# Reviewing a minibinder against an HK97 gp10 family phage protein

The starting design was an 84-residue helical minibinder, modelled against an HK97 gp10 family phage protein from a Candidatus Melainabacteria bacterium. All structures and binding effects described here were computed, and none was measured in a laboratory.

Target sequence: MTDDFEQALAFETLAASLKMDQKAAADMVEQLARMLNSCLPDSVEIKRGGNIFSKEKPVEQMTIKFDDSHYQIVKVSNGRYSAKHLKMVRGVALKTTEMPFDKCFNEIVENLAKMAENNAAARMALNKFVLG

Starting binder: SMSLMMKVIEYLRSINKKIQKGAPDEEIRKLEEELIRVVKKEGKNVSEEKRRFIRALLRVTFENEQDVNPRIGEVARIALELLQ

Modelled complex:
Amino acid sequence: MTDDFEQALAFETLAASLKMDQKAAADMVEQLARMLNSCLPDSVEIKRGGNIFSKEKPVEQMTIKFDDSHYQIVKVSNGRYSAKHLKMVRGVALKTTEMPFDKCFNEIVENLAKMAENNAAARMALNKFVLG
Amino acid sequence: SMSLMMKVIEYLRSINKKIQKGAPDEEIRKLEEELIRVVKKEGKNVSEEKRRFIRALLRVTFENEQDVNPRIGEVARIALELLQ
């Protein structure tokens, strides 16, 4: 019981810290974009902001494409993103569902884990993402 | 609320960061024990499909890290065995 309470409190503190760190959310999106573009370029479409002379080109929009599920992440402000799931049938989005960013992120990782069972590029992408 | 899979990822990232920073062994061990405890506590409360995804994640971490970062590889292996 004491260990369960201490574990729950420690995890809640860690989770609250990560959710409040908008720089961490932006870093996670950039890492996901770079990793997917490197390992699974055909599964991702990325739009970056900044002007053509800017040194930094932050992710403004990213679409991650799995067979019947696409996920779209759109920058709302620094460190804050909106997310959607698109149910795809034969290349057409039949249903679009807005979702919390953290749920979208979880589902992307689940899809990568599913692909990794028999796809070496997905395995590489997953490992790079997990360990950051 | 955070899924078990995301908790596992966040613990692995935290452990890896502390290893790279040369943190004291006790600090790293505490996070390793917390990861194991969470997997033990929550592993049977998620669907088999989600356990399969978490096992795939842990297997990939173990296989890619066991030779170059054996400490993170070992904790991933232990967590994987708990989810068999």

The binder sat on the target mainly through helices 1 and 3. Its I9, L12 and L57 gathered around target V130, while R13 hydrogen-bonded to target Q31 and the backbone of target F129 and V130. Binder K50, R52 and E63 formed salt bridges with target E110, E117 and R123, respectively.

Each trial was compared with the parent sequence, meaning the best design up to that point. Residues belong to the binder unless marked as the target's.

## Trial 1: L12->V / V60->I / T61->G

L12->V / V60->I / T61->G was predicted to be strongly deleterious, and no reliable binding pose emerged. L12 had rested on target V130, and V60 against target R123, L126 and N127. Valine shortens the first contact, isoleucine may crowd the second, and glycine tends to loosen a helix. Any of these could have contributed.

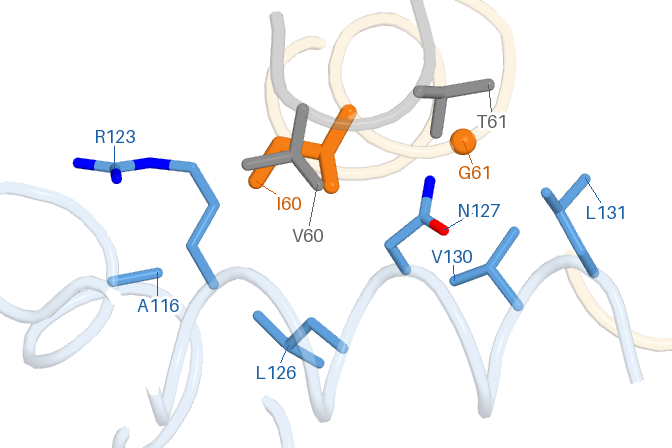
V60->I / T61->G near target R123, L126, N127 and V130, with old side chains gray, new ones orange and target residues blue. Each close-up shows one of several predicted models, with close polar atoms joined by dashes; the discussion ignores those that don't recur across predictions.

## Trial 2: I9->Y / E34->L

With I9->Y / E34->L, predicted affinity was far lower, and the binder could not be placed with confidence. E34 on helix 2 had only grazed the target, whereas I9 lay against target V130. A large ring with a polar tip may fit that greasy spot poorly, although the swaps were not separated.

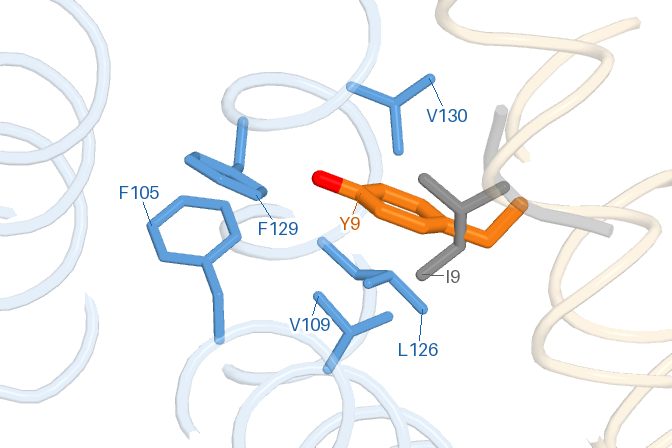
I9->Y beside target F105, V109, F129 and V130.

## Trial 3: R37->Y / L57->F

R37->Y / L57->F was expected to give a much weaker binder, again without a dependable pose. R37 had touched target Q7 from helix 2, and L57 had met target V130 from helix 3. A rigid ring may have been awkward in the latter, more central position.

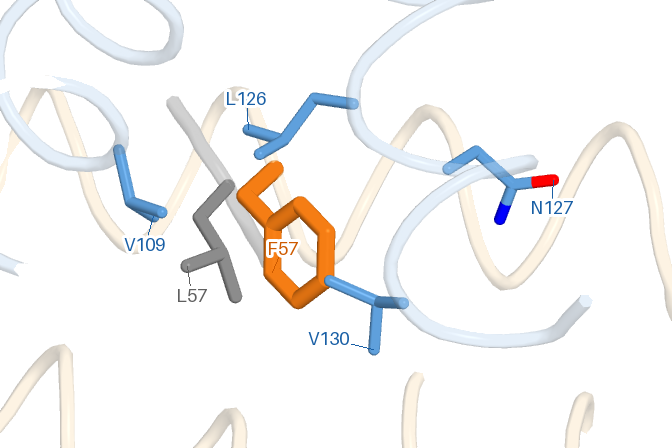
L57->F beside target V109, L126 and V130.

## Trial 4: E10->F / L57->M

The modelled interaction got stronger with E10->F / L57->M. M57 kept leucine's contact with target V130 and also reached target L126, plausibly because its flexible chain could follow the hydrophobic surface. F10 made no lasting contact in this model, so its share was unclear. Both swaps entered the parent sequence.

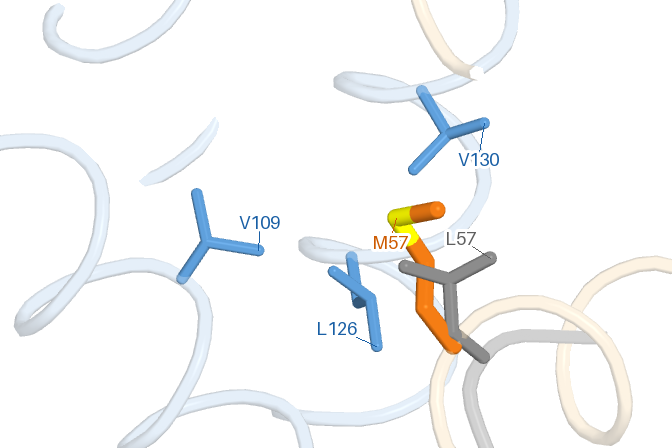
L57->M among target V109, L126 and V130.

## Trial 5: L12->A / N64->D

L12->A / N64->D was predicted to be harmful. Alanine scarcely reached target V130, which leucine had covered, and D64 gave up asparagine's contact with target N127. The binder shifted, losing the hydrogen bonds from R13 to the target V130 backbone and from E65 to target N127. New packing elsewhere apparently did not compensate.

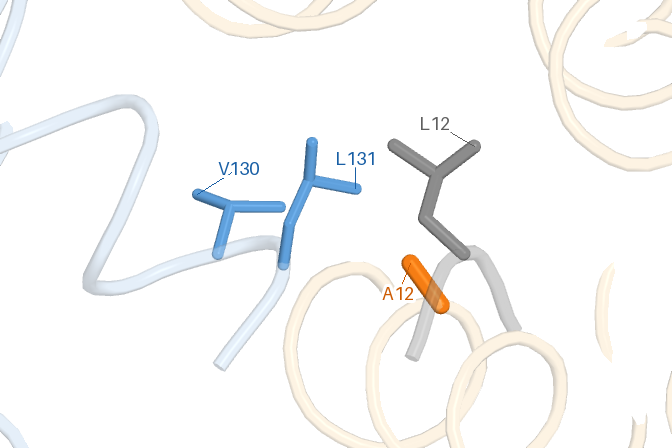
L12->A near target V130 and L131.

## Trial 6: F53->L / R77->L

Predicted affinity fell with F53->L / R77->L. On helix 3, F53 had spanned target E110 and K114, whose side chains offer a ring nonpolar stretches to lie on. Leucine reached only target E110. The pose moved, and R13 lost contacts with target Q31, V130 and L131. Position 77 made no steady contact either way, making the lost ring the likelier cause.

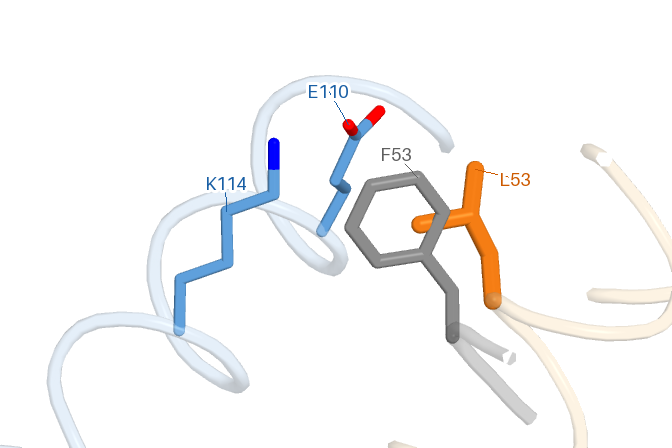
F53->L next to target E110 and K114.

## Trial 7: R13->Q / E65->V

R13->Q / E65->V was expected to make a weaker binder. Glutamine kept the hydrogen bond to the target F129 backbone but lost arginine's bonds to target Q31 and the target V130 backbone. V65 still touched target L131 but could not hydrogen-bond to target N127. Polar contacts thinned at both positions, so neither swap could be singled out.

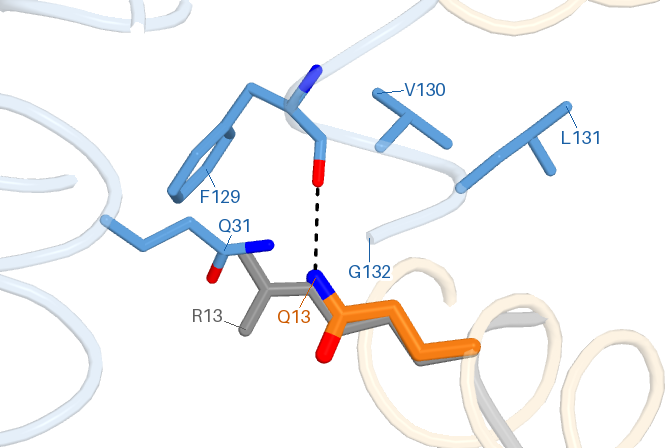
R13->Q near target Q31, F129, V130 and L131, with the old binder laid onto the new pose.

## Trial 8: S3->F / M57->F

The modelled interaction got much weaker with S3->F / M57->F. In the N-terminal loop, F3 traded serine's hydrogen bond to target N106 for packing against target K103 and N106. F57 touched target L126 and V130, as methionine had, but the binder shifted and I9, L12 and R13 lost contacts with target V130. Together with trial 3, this suggested that a ring at 57 disturbs the central fit.

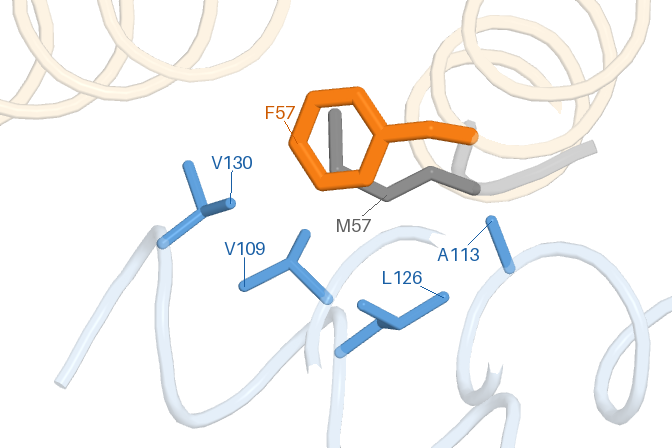
M57->F among target V109, A113, L126 and V130.

## Trial 9: S3->M / E65->H

S3->M / E65->H was predicted to be highly deleterious. H65 preserved glutamate's contacts with target N127 and L131, though not its negative charge. M3 leaned on target K103 and N106 without serine's hydrogen bond, and R13 slipped off target L131. The echo of trial 8 pointed toward a need for a small polar residue at 3, without isolating it.

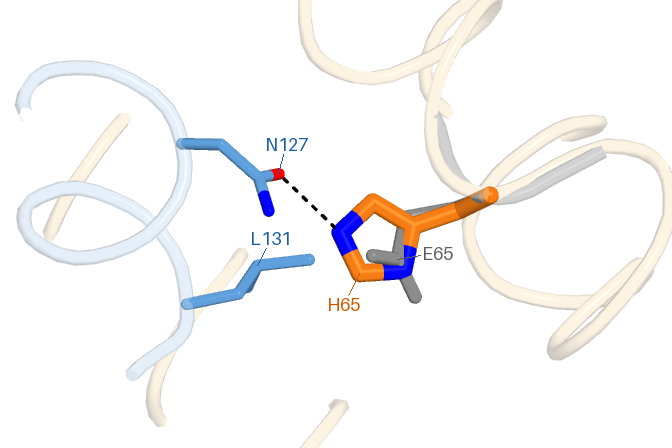
E65->H beside target N127 and L131, with the old binder laid onto the new pose.

## Trial 10: V46->L / A56->I

Predicted affinity was much higher with V46->L / A56->I. On helix 3, A56 had only brushed target A113, while isoleucine settled against target A113 and E117, probably filling unused space. Loop position 46 made no stable target contact before or after, though an effect on the binder's own fold remained possible. Both swaps were carried forward.

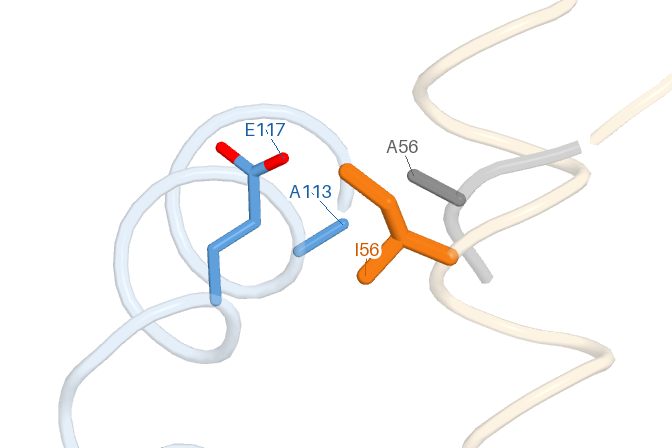
A56->I facing target A113 and E117.

## Trial 11: R13->Q / S14->P / T61->V

R13->Q / S14->P / T61->V was predicted to be beneficial. T61 had hardly engaged the target, but the similarly sized, nonpolar valine packed against target V130 and L131. Q13 lost arginine's contacts with target M28 and the target V130 backbone, yet kept the bond to the target F129 backbone and, unlike in trial 7, the one to target Q31. It also touched target L131 and G132, and N16 now met target L131.

P14 made no steady contact, and proline usually strains a helix, so its role was unexplained. The differing results with Q13 suggested that its value depends on accompanying swaps. All three joined the parent sequence.

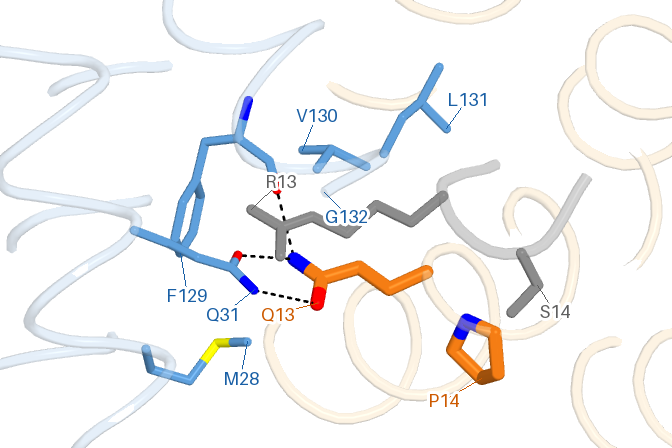
R13->Q / S14->P near target Q31, F129, L131 and G132.

## Trial 12: I9->F / Q13->T

I9->F / Q13->T weakened the modelled interaction. F9 added target F105 to isoleucine's contacts with target V109, F129 and V130. The shorter T13 bonded to the target V130 backbone but abandoned all of glutamine's partners, while V61 and I72 came off target L131. Extra aromatic contact apparently did not offset the looser hold on the target's C-terminus.

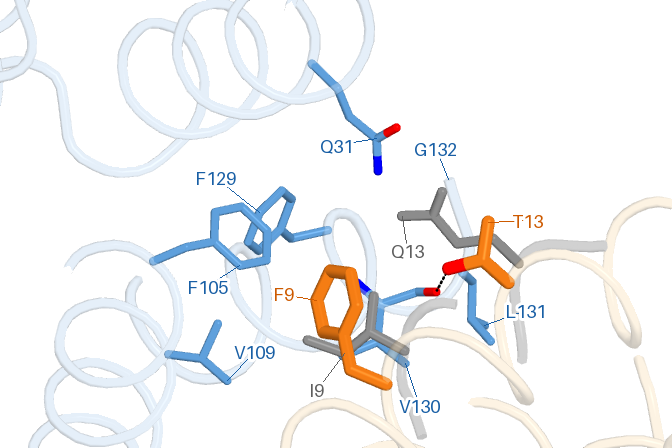
I9->F / Q13->T near target Q31, F105, F129, V130 and L131.

## Trial 13: K7->V / E65->Q

K7->V / E65->Q was predicted to be neutral and was not kept. Position 7 had no steady target contact in either form. Q65 stayed against target L131 but lost the hydrogen bond to target N127, and I72 left target L131. Those lost contacts therefore seemed dispensable here.

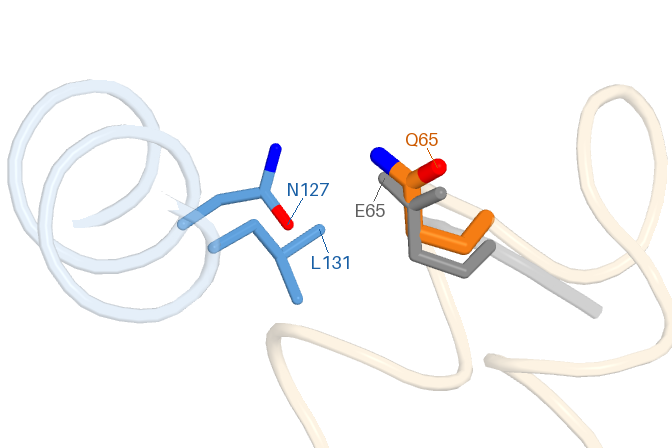
E65->Q beside target N127 and L131.

## Trial 14: L12->K / K50->S

A far weaker binder was expected from L12->K / K50->S. K12 still lay on target V130 but brought a charge to a hydrophobic patch. S50 was too short and uncharged to retain lysine's packing and salt bridge with target E110, and V61 lost target L131. Either swap could have been costly.

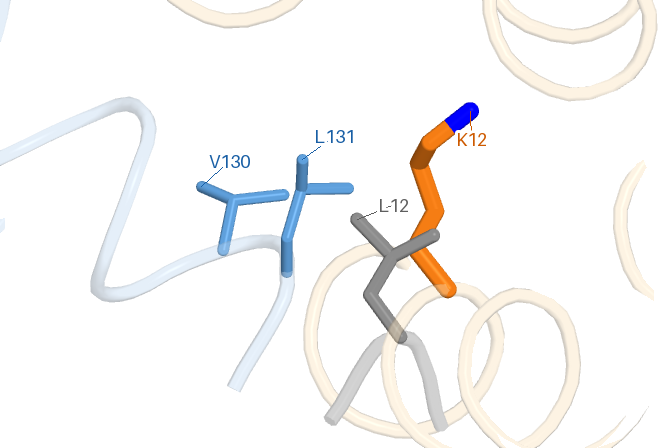
L12->K near target V130 and L131.

## Trial 15: E34->N / R52->N

Predicted affinity was about unchanged by E34->N / R52->N, and the parent sequence stayed. Position 34 had no persistent contact before or after. N52 dropped arginine's salt bridge with target E117, suggesting that this pairing added little, as is common for salt bridges exposed to water.

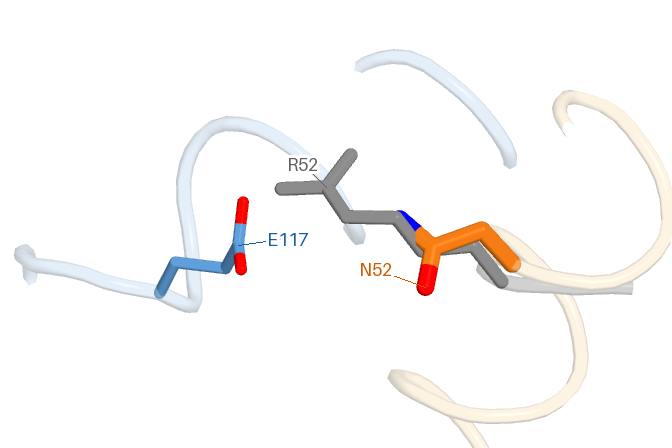
R52->N opposite target E117.

## Trial 16: M2->D / Q13->W

M2->D / Q13->W was predicted to be deleterious. Tryptophan still covered target L131 and G132 but lost glutamine's hydrogen bonds to target Q31 and the target F129 backbone. D2 gave up only a faint touch on target M20, so the missing polar bonds were the more plausible explanation.

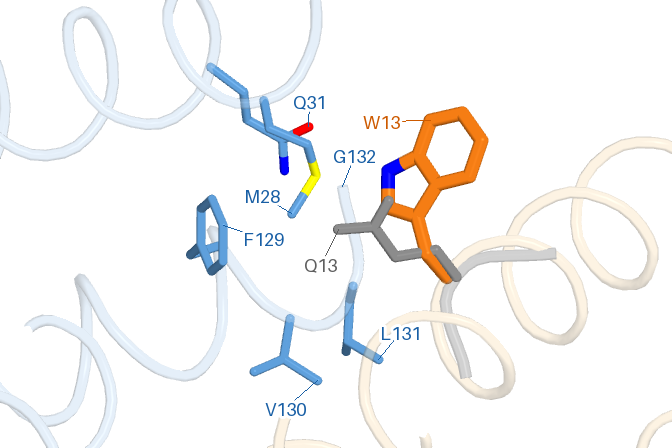
Q13->W near target Q31, F129, L131 and G132.

## The final design and what the target wants

The best design came from trial 11 and carried E10->F / R13->Q / S14->P / V46->L / A56->I / L57->M / T61->V. It had a confidently modelled interface and was expected to be a much stronger binder than the start. In this model, F10 lay against target M20 and M28, and N16 hydrogen-bonded to the target L131 backbone.

Final binder: SMSLMMKVIFYLQPINKKIQKGAPDEEIRKLEEELIRVVKKEGKNLSEEKRRFIRIMLRVVFENEQDVNPRIGEVARIALELLQ

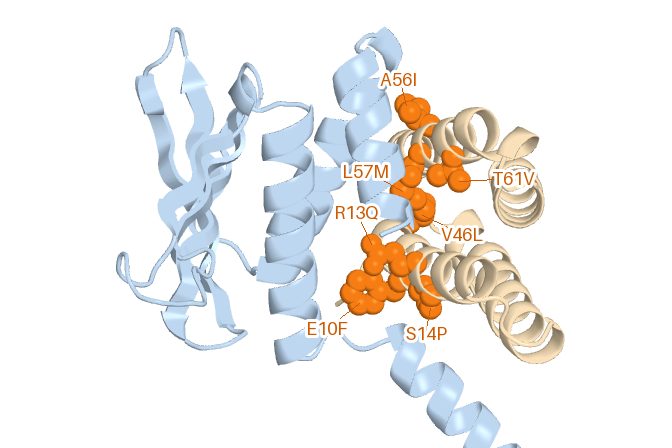
The whole final complex, with the target pale blue, the binder pale orange and side chains that differ from the start as orange spheres.

The predictions favored aliphatic side chains around the target's hydrophobic stretch of L126, F129, V130 and L131, supplied by binder I9, L12, M57, V60 and V61. Along the neighboring target helix, they favored isoleucine at 56 against target A113, a ring at 53 across target E110 and K114, and lysine at 50 paired with target E110. Polar anchors also appeared useful: serine at 3 for target N106, and a long hydrogen-bonding side chain at 13 for target Q31 and the target F129 backbone. The salt bridge from 52 and the hydrogen bond from 65 seemed optional.

Every swap was tested alongside others, so these preferences are inferences. With that limit, the predictions favored avoiding aromatic rings at 9 and 57, smaller or charged residues at 12, bulky hydrophobic residues at 3, and threonine or tryptophan at 13.